The target is a response regulator from Alphaproteobacteria, or possibly one domain of it: MTGPLFQKHILTVEDEPLVAMLLEDMLEQEGAIVVGPSMRLDQAMELAQTRKIDAAILDVNLGGQNSFALAELLKERGVPHLFVTGYGESVRSEAQTDAPILAKPFRVTEVRDVLVRLLSETAGR

The starting design is an 86-residue minibinder: SVKRLAAAIRPFLEIPDPERLASLNETIRQLFELASPARMKRLFSELPGEERVADMTPDEVAARYRALARDQAAFVREIKENLAPQ

The site on the target combines helical residues (Pro17, Leu18, Val19, Met21, Leu22, Asp25, Met26, Gln29, Val108) with loop residues (Glu16, Pro105, Phe106, Arg107). Every structure and outcome here is computed, not measured.

Each variant changes the reference, meaning the best binder so far. That is initially the starting design, which has no reliable placement on the target and so no contacts to describe.

How do S1E, in the binder's opening loop, and E19N and E26Y, in helix 2, affect the predicted favourability of binding?

Result: It goes down. The variant has no dependable pose either, so contacts cannot say why.

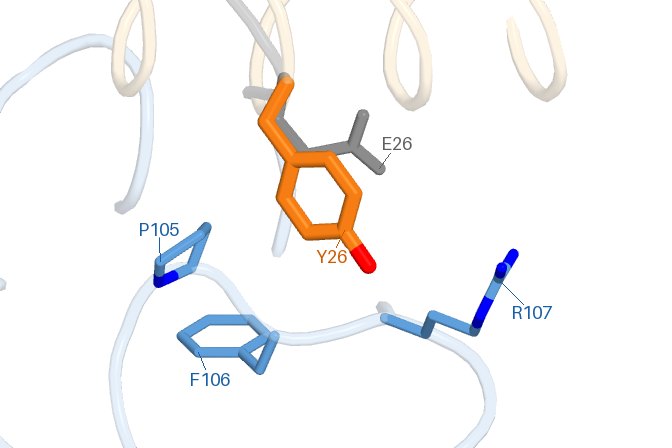
E26Y beside target Pro105, Phe106 and Arg107, with the old side chain gray, the new one orange and target residues blue. Throughout, dashed lines are the polar contacts of just the one model drawn; some don't hold up in repeat predictions, and the text doesn't count them.

Suppose we introduce E19N and R20Y in helix 2, with R39E in helix 3. What happens to binding?

Result: Predicted binding decreases. Two arginines are gone and the binder is more negative, but its position remains uncertain.

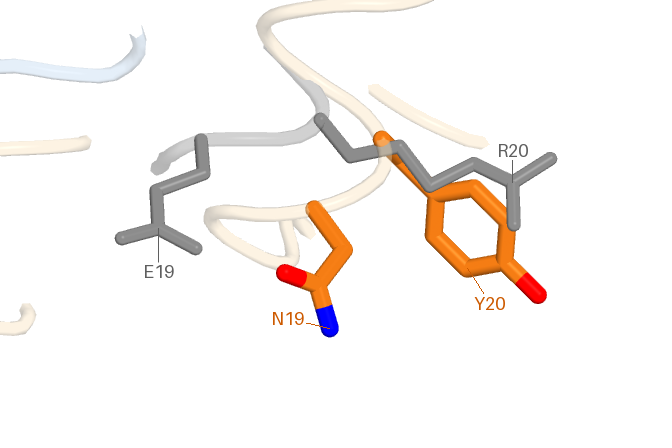
R20Y and E19N, with the old binder laid onto the new pose and no target residue near enough to draw.

Do E19L, R20H and Q30N, all in helix 2, make a better binder?

Result: No, a worse one in the prediction. Asn30 keeps the amide on a shorter arm, but there is no settled interface to interpret.

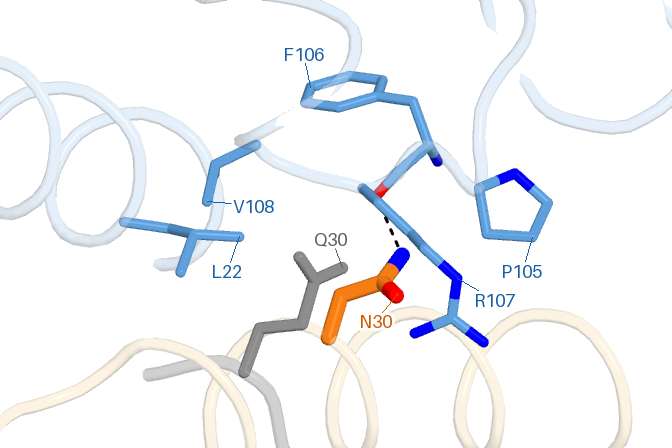
Q30N near target Leu22 and Pro105 to Val108.

Do E26F, T27V and L34R, along helix 2, make the association less stable?

Result: Yes, it is predicted to be less stable. Two positions become hydrophobic and one becomes charged, without a convincing pose emerging.

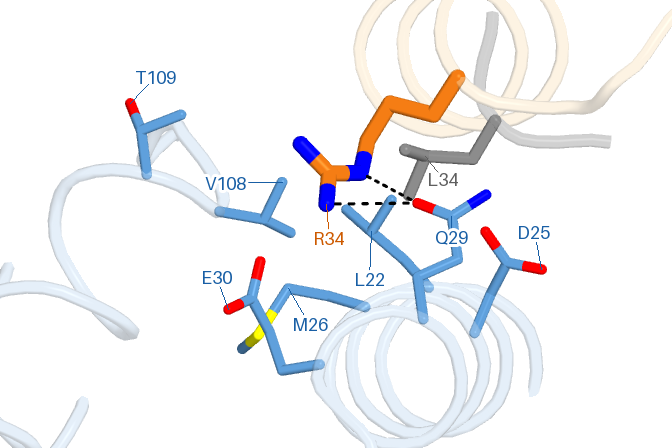
L34R near target Leu22, Asp25, Met26 and Gln29.

How is predicted binding affected by S23D and E26I in helix 2, plus R39Y in helix 3?

Result: It becomes less favourable. The binder again finds no clear placement, leaving the cause open.

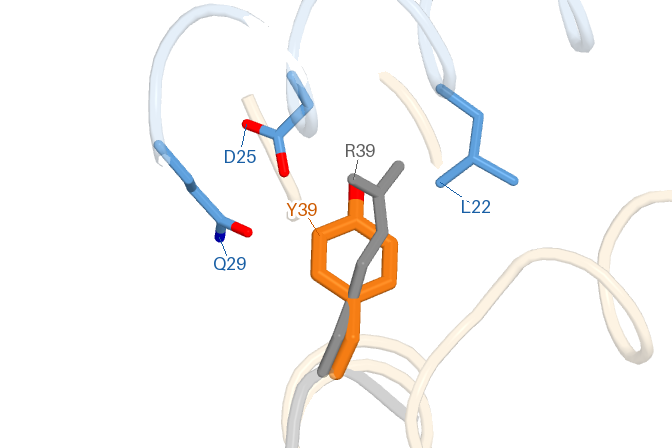
R39Y near target Leu22, Asp25 and Gln29, with the old binder laid onto the new pose.

What happens if we introduce A8E in helix 1, with E26D and L31M in helix 2?

Result: Modelled binding decreases, still with no trustworthy pose. The starting design remains the reference.

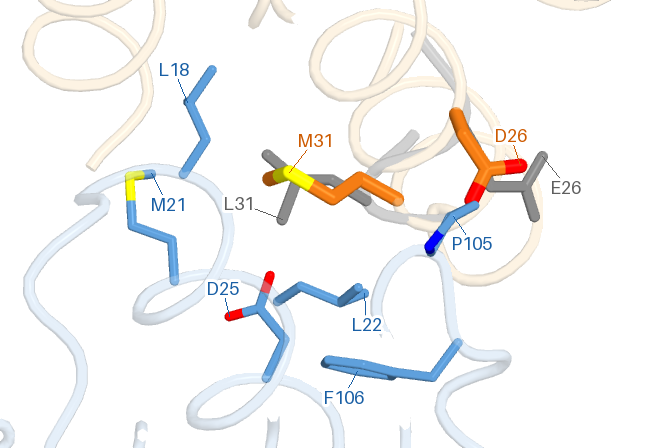
L31M and E26D near target Leu18, Met21, Leu22, Pro105 and Phe106.

Do N25H, T27V and L34M, all in helix 2, make a better binder?

Result: Yes, the prediction improves, and this becomes the reference. A defined interface appears: binder Val27 rests on target Leu18, Val19 and Leu22, while binder Met34 lies against target Asp25, Met26 and Gln29. Binder His25 makes no lasting contact.

Replacing threonine's hydroxyl with a methyl plausibly suits that hydrophobic patch. Yet T27V also appeared in a losing variant, so it does not suffice in every setting.

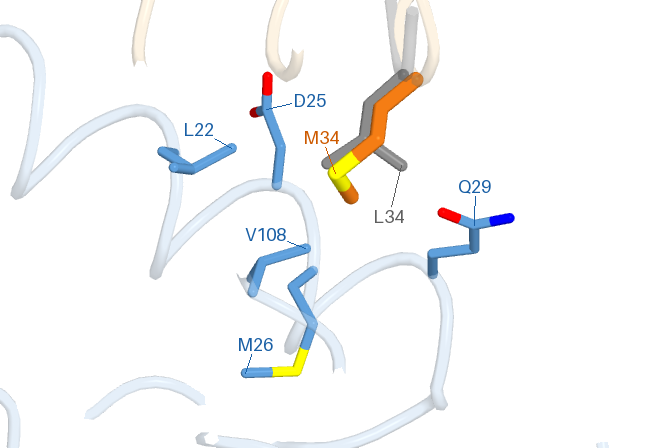
L34M among target Leu22, Asp25, Met26, Gln29 and Val108.

Do R4K, M34F and R39M destabilise the association? Binder Arg4, in helix 1, touches target Met21 and forms a salt bridge with target Glu24. Binder Arg39 pairs with target Asp25, which Met34 also touches.

Result: Yes, the predicted association is far less stable, and the pose becomes uncertain. Removing Arg39's charge or stiffening position 34 with a ring could each contribute.

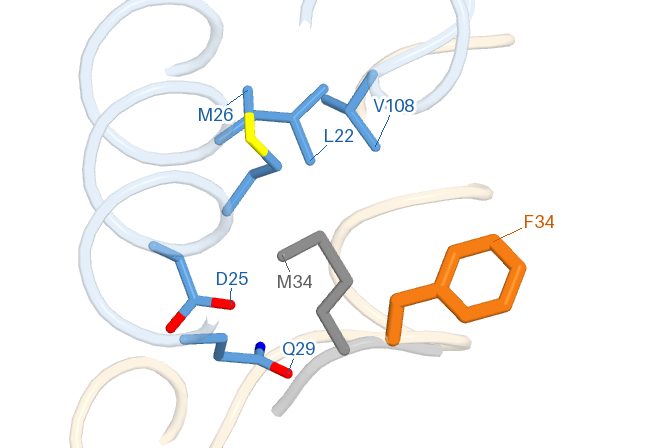
M34F near target Leu22, Asp25, Met26 and Gln29.

How do L5Y, R20L and R29Q affect the favourability of binding? Binder Leu5, in helix 1, leans on target Met21. Binder Arg20 pairs with target Glu16, and binder Arg29 sits near the similarly charged target Arg107.

Result: It drops sharply in the prediction, leaving no reliable pose. Any relief of repulsion may be outweighed by the missing salt bridge or the bulkier tyrosine.

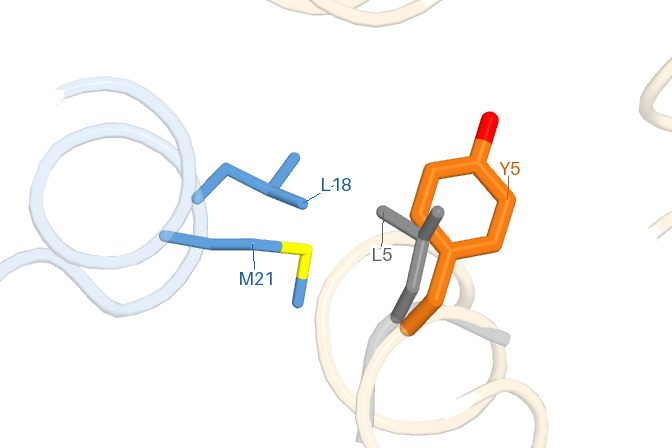
L5Y beside target Leu18 and Met21.

Suppose we introduce R20E, Q30L and M34R. What happens to binding? Besides Arg20 and Met34, this replaces binder Gln30, which touches target Leu22 and Arg107 and hydrogen-bonds to the backbone of target Phe106 and Val108.

Result: Predicted binding falls steeply, with no clear placement. Leucine's side chain cannot make those hydrogen bonds, and binder Glu20 might repel target Glu16.

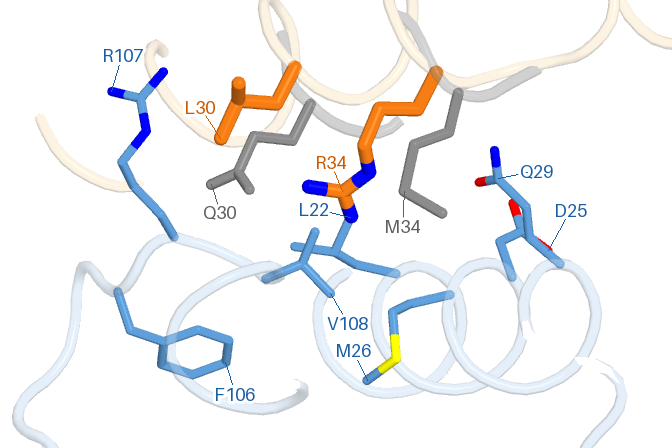
M34R and Q30L near target Met26, Phe106 and Val108, with the variant laid onto the earlier design's pose.

Do V27I, L31M and R39H make a better binder? Binder Val27 covers target Leu18, Val19 and Leu22, Leu31 touches target Met21 and Leu22, and Arg39 pairs with target Asp25.

Result: No, a worse one by prediction. Binder Met31 keeps the same partners, but Ile27 loses target Val19 and His39 has no steady contact. Binder Ile9 and Phe12 pick up target Leu18, while binder Ser23 leaves target Pro105. Even modest changes seem able to shift the fit.

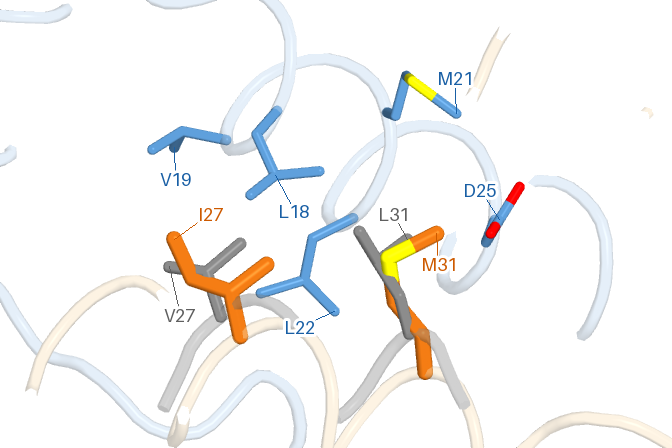
V27I and L31M near target Leu18, Val19, Met21 and Leu22.

Do E19L, Q30Y and M34Q make the association less stable? Binder Glu19 touches target Tyr87, Gln30 bonds to the target backbone, and Met34 lies against target Asp25, Met26 and Gln29.

Result: Yes, much less stable as modelled, with no dependable pose. Tyrosine probably cannot reproduce Gln30's bonding geometry, and glutamine at 34 offers less nonpolar surface.

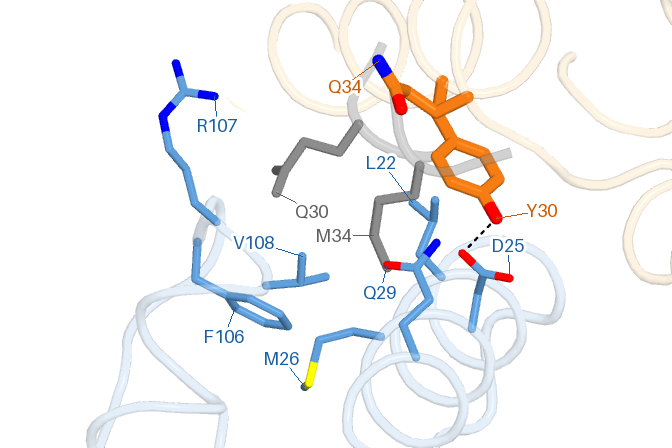
Q30Y and M34Q near target Leu22, Met26, Phe106 and Val108.

How do P11R, E26F and R52V affect predicted binding? Binder Glu26 touches target Pro105, while Pro11 in helix 1 and Arg52 in helix 4 have no steady target contact.

Result: It becomes far more favourable, and the variant is the new reference. Binder Phe26 spreads over target Pro105, Phe106 and Arg107, although binder Ser23 loses Pro105. Binder Arg11 and Val52 make no lasting contact.

An aromatic ring suits proline and arginine surfaces, making Phe26 the likeliest contributor, though it is not isolated. E26F lost earlier alongside T27V and L34R, so it may depend on a compatible residue at 34.

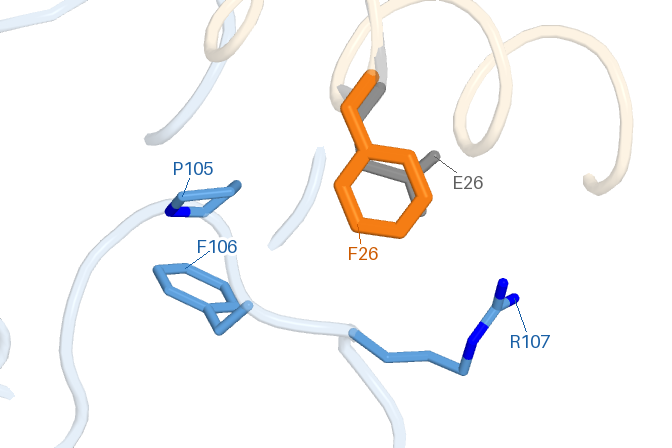
E26F beside target Pro105, Phe106 and Arg107.

What happens if we introduce P48V in helix 3, with N82H and P85R in helix 6? None of these binder positions steadily touches the target.

Result: Predicted binding increases greatly, and the changes carry forward. The new residues also lack steady contacts, so contacts do not explain the gain. Removing two prolines might help the binder's own helices.

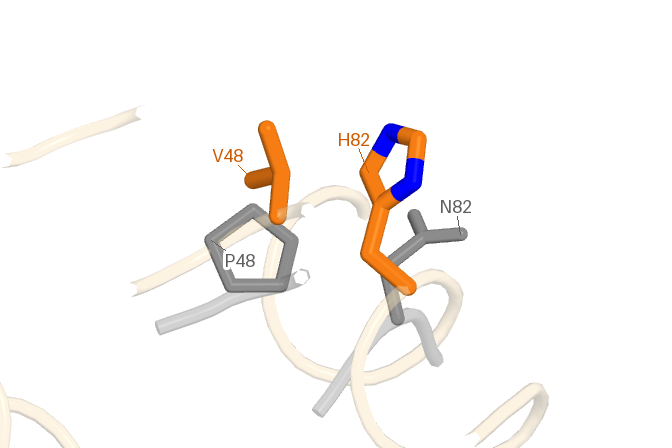
P48V and N82H, with no target residue near enough to draw.

Do F12I, L31Y and R39E make a better binder? In this reference, binder Phe12 grazes target Leu18, Leu31 rests on target Met21 and Leu22, and Arg39 only brushes target Asp25.

Result: No, a far worse one in the prediction. Binder Ile12 meets target Leu18, and Tyr31 touches target Leu22 while hydrogen-bonding to target Asp25 and the Met21 backbone. Binder Glu39 has no steady partner.

Despite other new contacts, binder Arg20 and Leu24 lose target Glu16, which now has binder Glu19's like charge nearby, and binder Phe26 loses target Arg107. The larger tyrosine may be displacing helix 2.

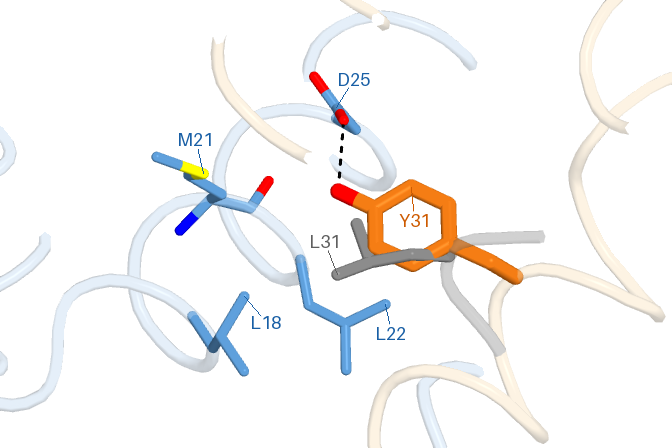
L31Y among target Leu18, Met21, Leu22 and Asp25.

Do L24Y, F26H and M34F destabilise the association? Binder Leu24 touches target Glu16 and Leu18, Phe26 covers target Pro105 and Arg107, and Met34 meets target Asp25 and Met26.

Result: Yes, it is computed to be far less stable. Binder Tyr24 keeps its partners and hydrogen-bonds to target Glu16. Binder His26 trades its packing for a hydrogen bond to the target Phe106 backbone, and Phe34 contacts target Leu22, Met26, Gln29 and Val108. The added polar bonds may not repay the lost packing at 26.

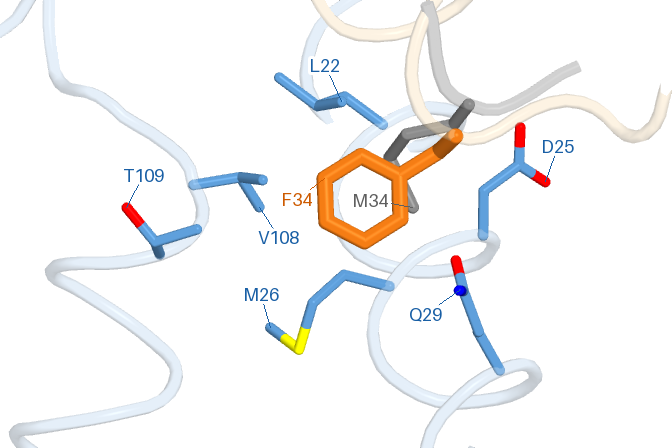
M34F among target Leu22, Met26, Gln29 and Val108.

How do R4P, R11K and Q30I affect the favourability of binding? Binder Arg4 and Arg11 just skim target Met21 and Pro17, respectively. Binder Gln30 touches target Leu22 and bonds to the backbone of target Phe106 and Val108.

Result: It falls sharply in the prediction, and the pose is no longer reliable. Isoleucine cannot replace those hydrogen bonds, and proline may disturb helix 1.

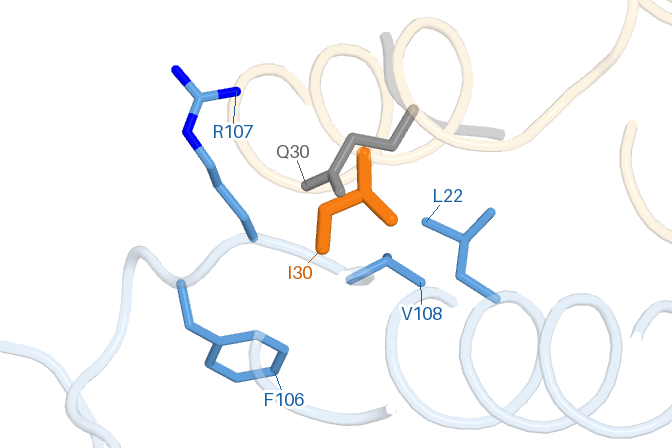
Q30I near target Leu22, Phe106, Arg107 and Val108.

The best design carries N25H, T27V, L34M, P11R, E26F, R52V, P48V, N82H and P85R. It has a confidently modelled interface and is predicted to bind far better than the start: SVKRLAAAIRRFLEIPDPERLASLHFVIRQLFEMASPARMKRLFSELVGEEVVADMTPDEVAARYRALARDQAAFVREIKEHLARQ

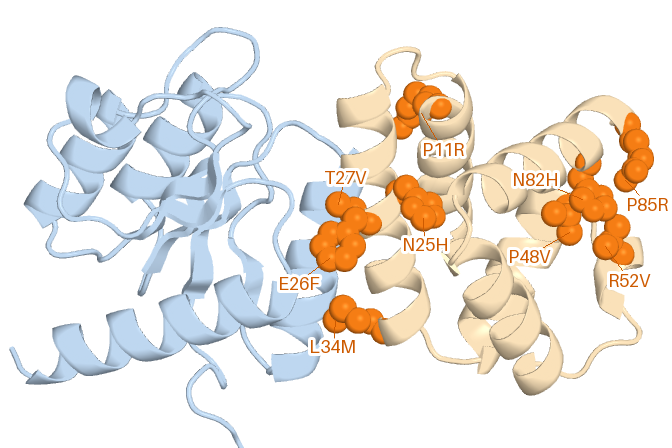
The final complex, with the target pale blue, the binder pale orange and side chains that differ from the start as orange spheres.

The predictions favour a binder whose helix 2 lays aliphatic side chains over target Leu18, Val19, Met21 and Leu22. Binder Leu24, Val27, Ile28 and Leu31 do this, supported by Leu5 and Ala8 from helix 1, while a flexible Met34 reaches target Asp25 and Met26. Around that core, they favour an aromatic Phe26 against target Pro105 and Arg107, the Gln30 amide bonded to the backbone of target Phe106 and Val108, and a positive Arg20 facing target Glu16.

They disfavour replacing binder Gln30, Arg20 or Arg39, putting tyrosine at 5, 24 or 31, and putting arginine, glutamine or phenylalanine at 34. Because changes always came in groups, these are patterns, and no single residue's effect is established.